A lysine on the target, a dehydrogenase, sits where the heavy and light chains of an antibody Fv meet, and both chains touch it in the starting design. Nearby, the target's helices present a patch of methionine, leucine and isoleucine side chains. Nothing here is measured: the structures are predicted, and every effect on binding is a judgement drawn from a model's scoring of the interface.

Target sequence: MSDMDILAIASLSPNEREAKMGQLFQQLMPLSESEQVAALHNLIKEMAEKANDEQYKNLCLTNLKLAAALPDEELKRFLAVRMKASGELPKNLAERDLNLMQESLGEVDAQIRDKITRNMQ

Starting Fv: VH: EVQLVQSGAEVKKPGESLRISCKGSGYTFTDSDIEWVRQMPGKGLEWMGDIDPGDSFITYSPSFQGHVTISADKSISTAYLQWSSLKASDTAMYYCARSRSILLPPADYWGQGTLVTVSS VL: DIVMTQTPLSLPVTPGEPASISCKSSQSLEKGVFRPVSLTWYLQKPGQSPQLLIYWVSKRASGVPDRFSGSGSGTDFTLKISRVEAEDVGVYYCQNEKNLIITFGQGTKLEIK

Numbering runs sequentially along each chain and follows no antibody scheme. Binder residues are marked heavy or light.

At the start, that lysine, target Lys91, forms a salt bridge with heavy Asp50 and lies against heavy Asp33 and light Leu100. Light Phe34 occupies the hydrophobic patch, while heavy Ile102 and Leu103 cover target Leu98.

## Variant 1: heavy S32A

Heavy S32A leaves computed binding about level with the starting design, which remains the incumbent. Neither serine nor alanine at this CDR-H1 position keeps a steady contact with the target, so the hydroxyl appears dispensable.

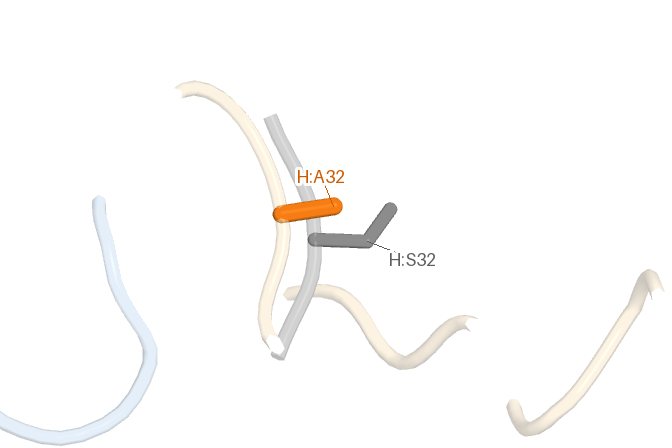
Heavy S32A, with the old side chain gray and the new one orange; target residues are blue in close-ups, but none is near enough to draw here. The close-ups each come from a single predicted structure, whose polar contacts are dashed; only those that persist from model to model count as bonds in the text.

## Variant 2: heavy S101K

Heavy S101K brings a predicted gain and becomes the incumbent. In CDR-H3, the serine rests against target Gly87 and hydrogen-bonds to its backbone, whereas the lysine only brushes target Gly87, Leu89 and Pro90.

Elsewhere, heavy Ile102 picks up target Glu95, heavy Leu103 leaves target Ser86, and light Leu100 leaves target Asn92. These exchanges do not clearly explain the gain, though a positive charge may suit the neighbourhood of target Glu88.

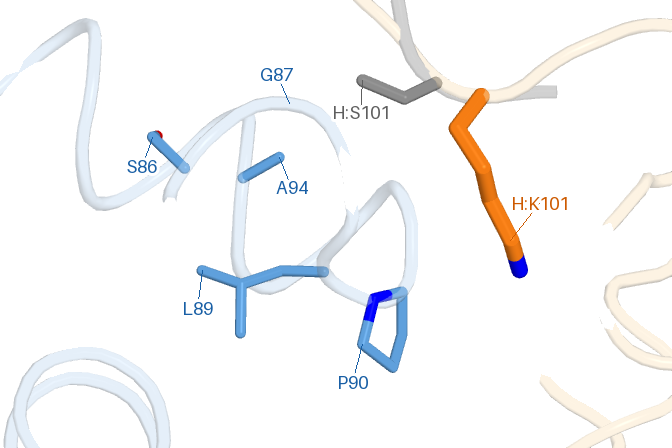
Heavy S101K beside target Ser86, Gly87, Leu89, Pro90 and Ala94.

## Variant 3: light F34W

With light F34W, computed binding goes down, and phenylalanine stays. This CDR-L1 ring sits among target Met83, Met101, Gln102, Leu105, Ile116 and Met120. Tryptophan keeps those neighbours, reaches target Leu64 and Leu79, and hydrogen-bonds to the backbone of target Met101. Light Arg35 also gains a hydrogen bond to the backbone of target Glu95.

The added contacts do not pay off. One inference is that the larger indole crowds a pocket that phenylalanine already fills well.

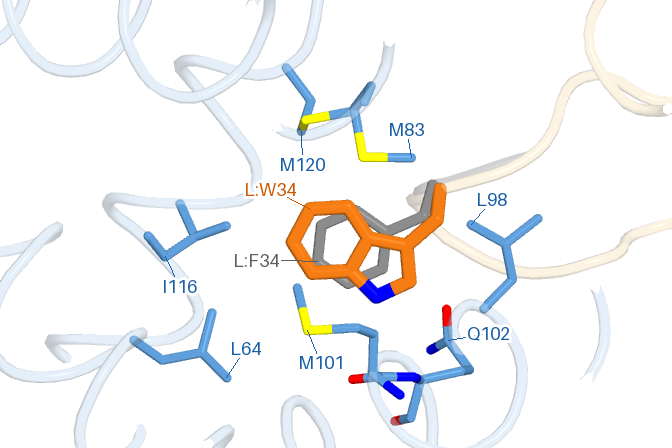
Light F34W among target Leu64, Met83, Leu98, Met101, Gln102, Ile116 and Met120.

## Variant 4: light F34M

Light F34M scores far below the incumbent and is dropped. The model cannot place this variant with confidence, so there are no new contacts to compare with the phenylalanine's. Methionine is hydrophobic too, but flexible and without a flat face. Taken with the tryptophan result, this suggests that the pocket favors a rigid ring of moderate size.

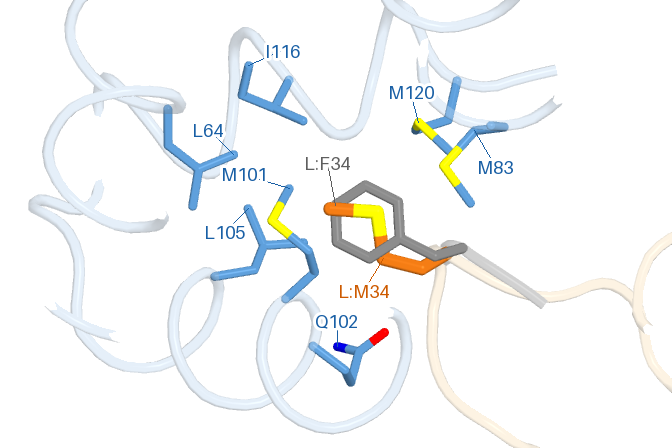
Light F34M with target Leu64, Met83, Met101, Gln102, Leu105, Ile116 and Met120.

## Variant 5: heavy D55N

Computed binding goes up with heavy D55N, which joins heavy Lys101 in the incumbent. The CDR-H2 aspartate only grazes target Pro90 and Asn92, while asparagine settles against Pro90. The edit preserves size and removes a charge, and a neutral amide is plausibly cheaper than a carboxylate to strip of water beside a proline ring.

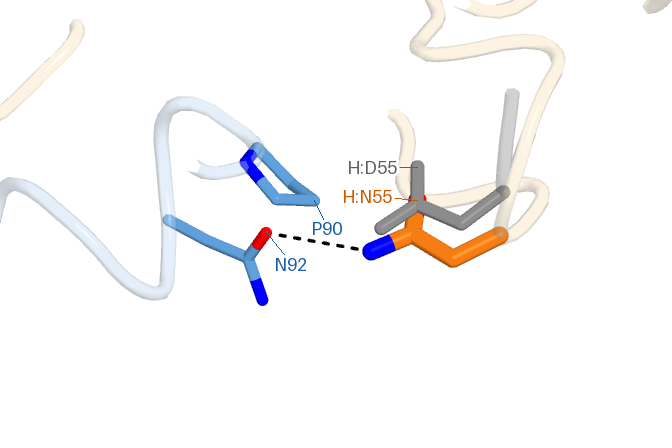
Heavy D55N next to target Pro90 and Asn92.

## Variant 6: heavy N55V, heavy L103G, light V33I

Together, heavy N55V, heavy L103G and light V33I produce a large predicted loss, and none is kept. Heavy Val55 still lies against target Pro90. Light Ile33 retains the backbone hydrogen bond to target Gln102 and adds contact with target Leu105, Thr117 and Met120.

Heavy Gly103, however, gives up the leucine's hold on target Met83, Gly87 and Leu98. Uncovering that surface and loosening CDR-H3 is the likeliest cause, although no variant tests this edit alone.

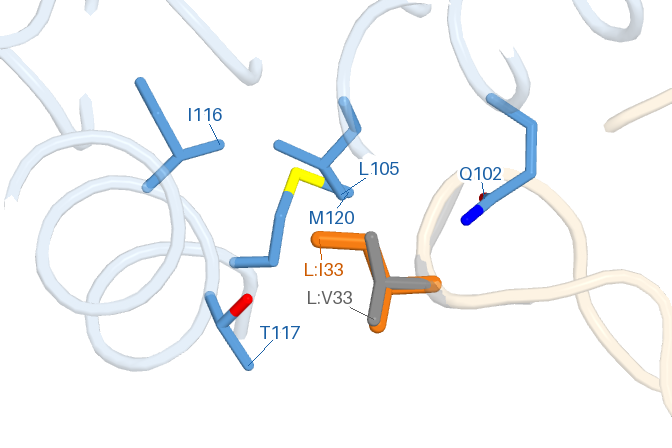
Light V33I with target Gln102, Leu105, Ile116, Thr117 and Met120.

## Variant 7: heavy K101S

The reversion heavy K101S scores below the incumbent, so lysine stays. In the incumbent, which now carries heavy Asn55, the lysine leans on target Glu88. Serine trades this for its original contact and backbone hydrogen bond with target Gly87. The result agrees with variant 2: in these surroundings, a long cationic side chain near the glutamate seems worth more than the short hydrogen bond.

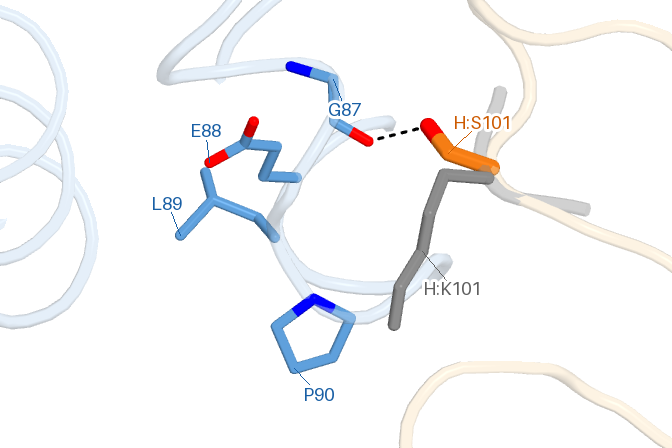
Heavy K101S beside target Gly87, Glu88, Leu89 and Pro90.

## Variant 8: heavy S99T, light N99A, light I102D

The combination of heavy S99T, light N99A and light I102D scores about even with the incumbent and is not adopted. Heavy position 99 and light position 102 have no lasting target contact before or after, and light position 99 only skims target Glu95 either way. Heavy Leu103 loses its contact with target Met83, with no evident net cost.

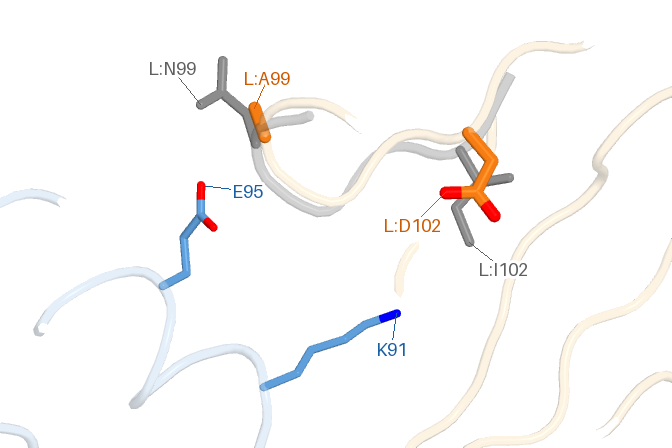
Light N99A and light I102D with target Lys91 and Glu95.

## Variant 9: heavy S32A

Heavy S32A, now made on the current incumbent, again leaves computed binding essentially unchanged. Neither side chain engages the target, so the edits at heavy positions 55 and 101 do not seem to have given this position a role. Serine is retained.

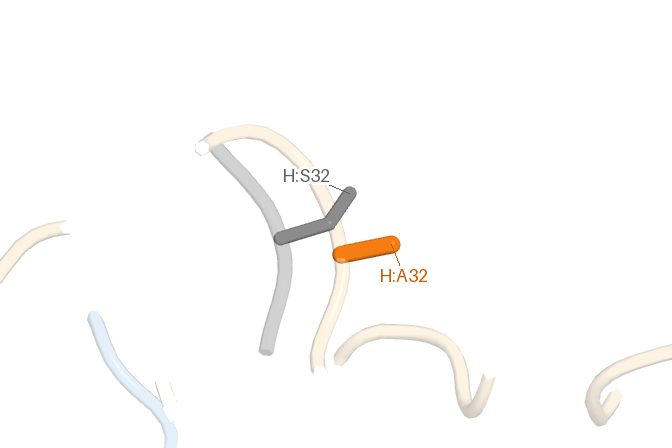
Heavy S32A, with no target residue near enough to be drawn.

## Variant 10: heavy D52Y

Heavy D52Y gives a predicted loss and is set aside. The CDR-H2 aspartate sits at the fringe of target Pro90 and Lys91. Tyrosine makes fuller contact with Pro90, and heavy Lys101 gains a hydrogen bond to the backbone of target Glu88.

Those additions do not account for the loss. Removing a negative charge near target Lys91 may be costly, or the ring may be too bulky here.

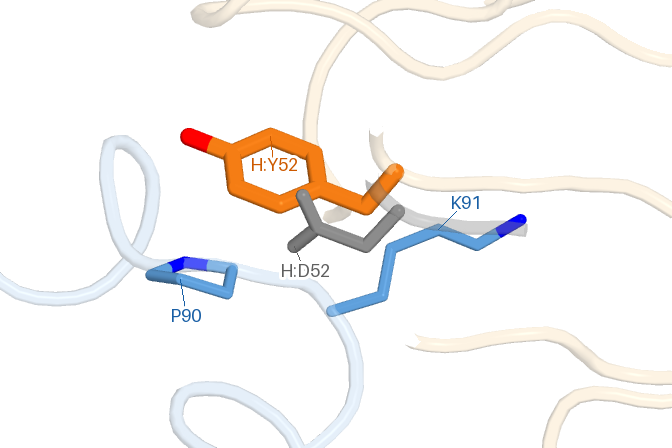
Heavy D52Y next to target Pro90 and Lys91.

## Variant 11: light G32N

Computed binding holds steady with light G32N, and the incumbent stands. The CDR-L1 glycine hardly reaches target Gln102, whereas asparagine lies against it and hydrogen-bonds to the backbone of target Leu98.

Light Val33 also gains contact with target Leu105, and light Asn99 makes a backbone hydrogen bond to target Glu95. Light Glu97 exchanges its closeness to that like-charged glutamate for a salt bridge with target Lys91. All this looks favorable, so the contacts leave the flat result unexplained.

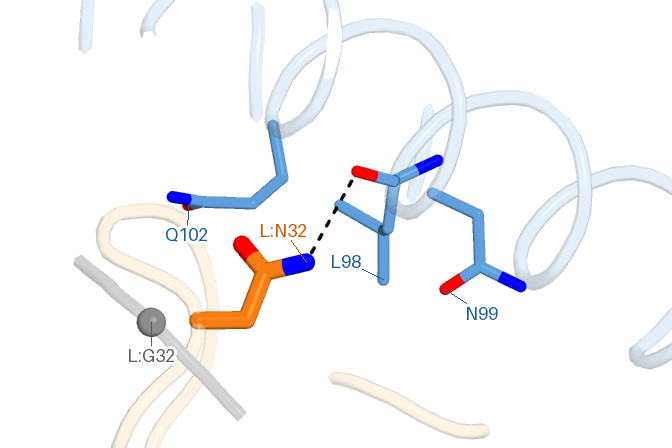
Light G32N with target Leu98, Asn99 and Gln102.

## Variant 12: heavy N55R

Heavy N55R sends computed binding down, so asparagine stays. Arginine keeps the contact with target Pro90 and adds a hydrogen bond to target Asn92. The cost of confining a long, charged side chain may outweigh that bond. Since aspartate also scores below asparagine, a compact neutral residue seems to suit this position better than either charge.

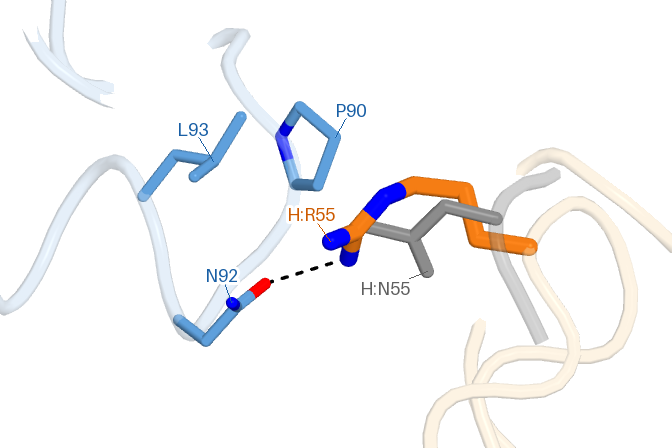
Heavy N55R beside target Pro90, Asn92 and Leu93.

## Variant 13: light N99D

Light N99D scores on a par with the incumbent and is not carried forward. The CDR-L3 asparagine is only in marginal contact with target Glu95, and aspartate places a like charge near it. Repulsion might be expected, but water may screen the charges at so loose a contact.

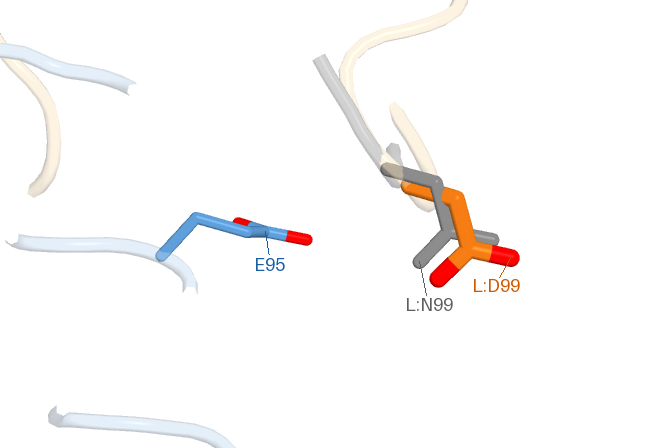
Light N99D near target Glu95.

## Variant 14: heavy F57E

Computed binding falls sharply with heavy F57E, and the edit is discarded. The CDR-H2 phenylalanine lies against target Asn92, which glutamate scarcely reaches. An aromatic face offers an amide a broad surface to rest on. Losing that surface probably matters, though the new charge could also contribute.

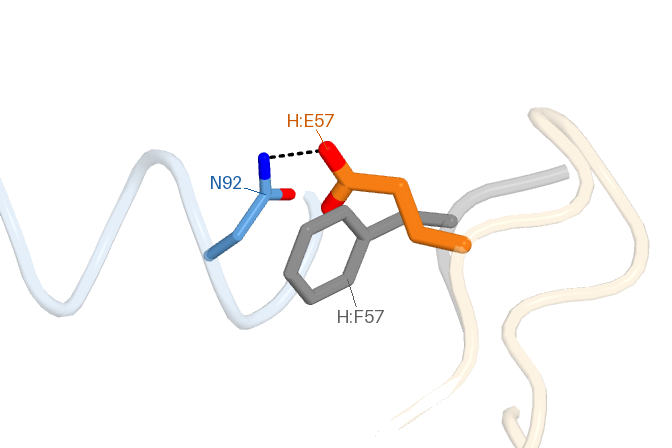
Heavy F57E next to target Asn92.

## Variant 15: heavy D33Q, K101S and L104Q

Heavy D33Q, K101S and L104Q together score above the incumbent, and all three are carried forward. Heavy Gln33 lies against target Lys91, which the aspartate only grazes in the outgoing incumbent. Heavy Ser101 gives up the lysine's contact with target Glu88, regains the backbone hydrogen bond to target Gly87 and also meets Lys91. Heavy Gln104 rests on target Gly87, where leucine only skims Gly87 and Glu88.

Further off, heavy Leu103 recovers target Ser86, light Phe34 gains a backbone hydrogen bond to target Gln102, and heavy Ile102 loses target Ala94. Light Glu97 leaves target Glu95 for a salt bridge with target Lys91.

Heavy K101S alone is a predicted loss in variant 7, so the glutamine edits apparently either offset it or change what suits that position. Closer enclosure of target Lys91 is a plausible reason for the gain, but no single edit can take the credit.

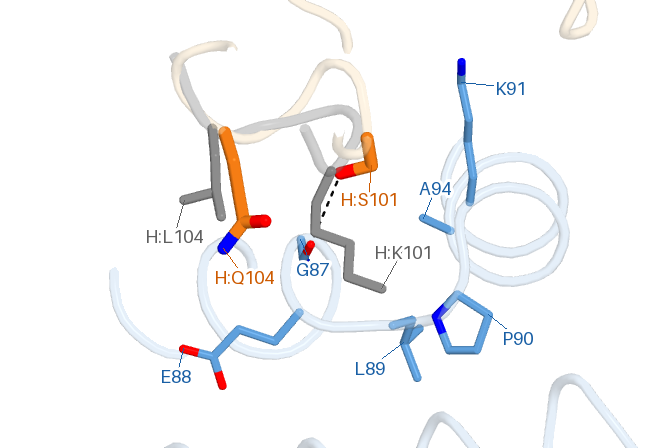
Heavy K101S and L104Q with target Gly87, Glu88, Leu89, Pro90, Lys91 and Ala94.

## Variant 16: heavy N55S, heavy S101Q, light I102D

Heavy N55S, heavy S101Q and light I102D add up to a predicted loss, leaving the incumbent in place. Heavy Asn55, which now hydrogen-bonds to target Asn92, becomes a serine resting on target Pro90. Heavy Gln101 loses the serine's bond to target Gly87 and only brushes that residue and target Leu89, Pro90 and Lys91. Light Asp102 loses the isoleucine's faint contact with target Lys91.

Heavy Ile102 regains target Ala94, but heavy Leu103 comes off target Met83 and Ser86, and heavy Gln104 comes off target Gly87. Light Glu97 is again close to target Glu95. The pattern suggests a less well seated CDR-H3, though the effects of the edits cannot be separated.

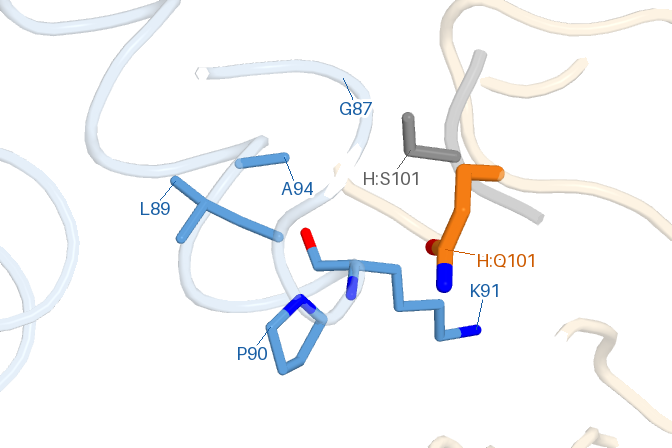
Heavy S101Q beside target Gly87, Leu89, Pro90, Lys91 and Ala94.

## The resulting design

The best design is variant 15, which scores far above the start and has a confidently predicted interface. It differs from the start by heavy D33Q, D55N and L104Q, with heavy position 101 back at serine.

Final Fv: VH: EVQLVQSGAEVKKPGESLRISCKGSGYTFTDSQIEWVRQMPGKGLEWMGDIDPGNSFITYSPSFQGHVTISADKSISTAYLQWSSLKASDTAMYYCARSRSILQPPADYWGQGTLVTVSS VL: DIVMTQTPLSLPVTPGEPASISCKSSQSLEKGVFRPVSLTWYLQKPGQSPQLLIYWVSKRASGVPDRFSGSGSGTDFTLKISRVEAEDVGVYYCQNEKNLIITFGQGTKLEIK

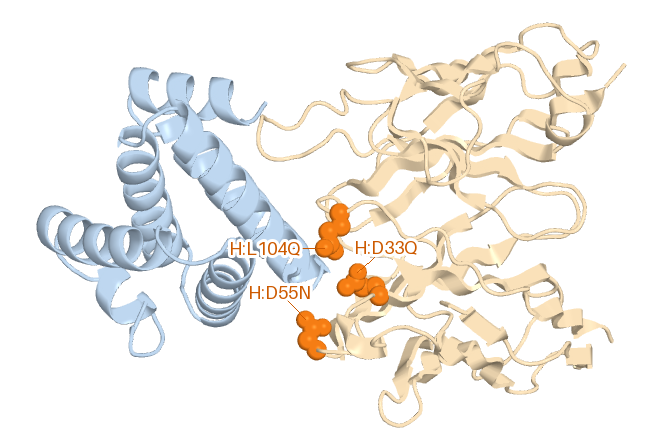
The whole final complex, with the target pale blue, the binder pale orange and the side chains that differ from the start as orange spheres.

## What this target wants

The predictions favor surrounding target Lys91 with acidic partners and close neutral side chains. In the final model, heavy Glu35, heavy Asp50 and light Glu97 form salt bridges with it, while heavy Gln33, heavy Ser101 and light Leu100 lie alongside. Near target Pro90 and Asn92, the preference is for a compact neutral amide at heavy 55 and an aromatic ring at heavy 57. Near target Gly87, serine at heavy 101 does well in company with glutamines at heavy 33 and 104; without them, lysine scores higher.

On the helices, the predictions favor phenylalanine at light 34 in the methionine-rich pocket, and probably a hydrophobic side chain such as leucine at heavy 103. Heavy Ile102 on target Leu98 and light Arg35 paired with target Glu95 also belong to the modelled interface, though neither is varied.

The predictions argue against tryptophan or methionine at light 34, either charge at heavy 55, tyrosine at heavy 52, glutamate at heavy 57 and, less certainly, glycine at heavy 103. Extra contacts alone are a poor guide, since several larger side chains touch more of this target while computed binding goes down.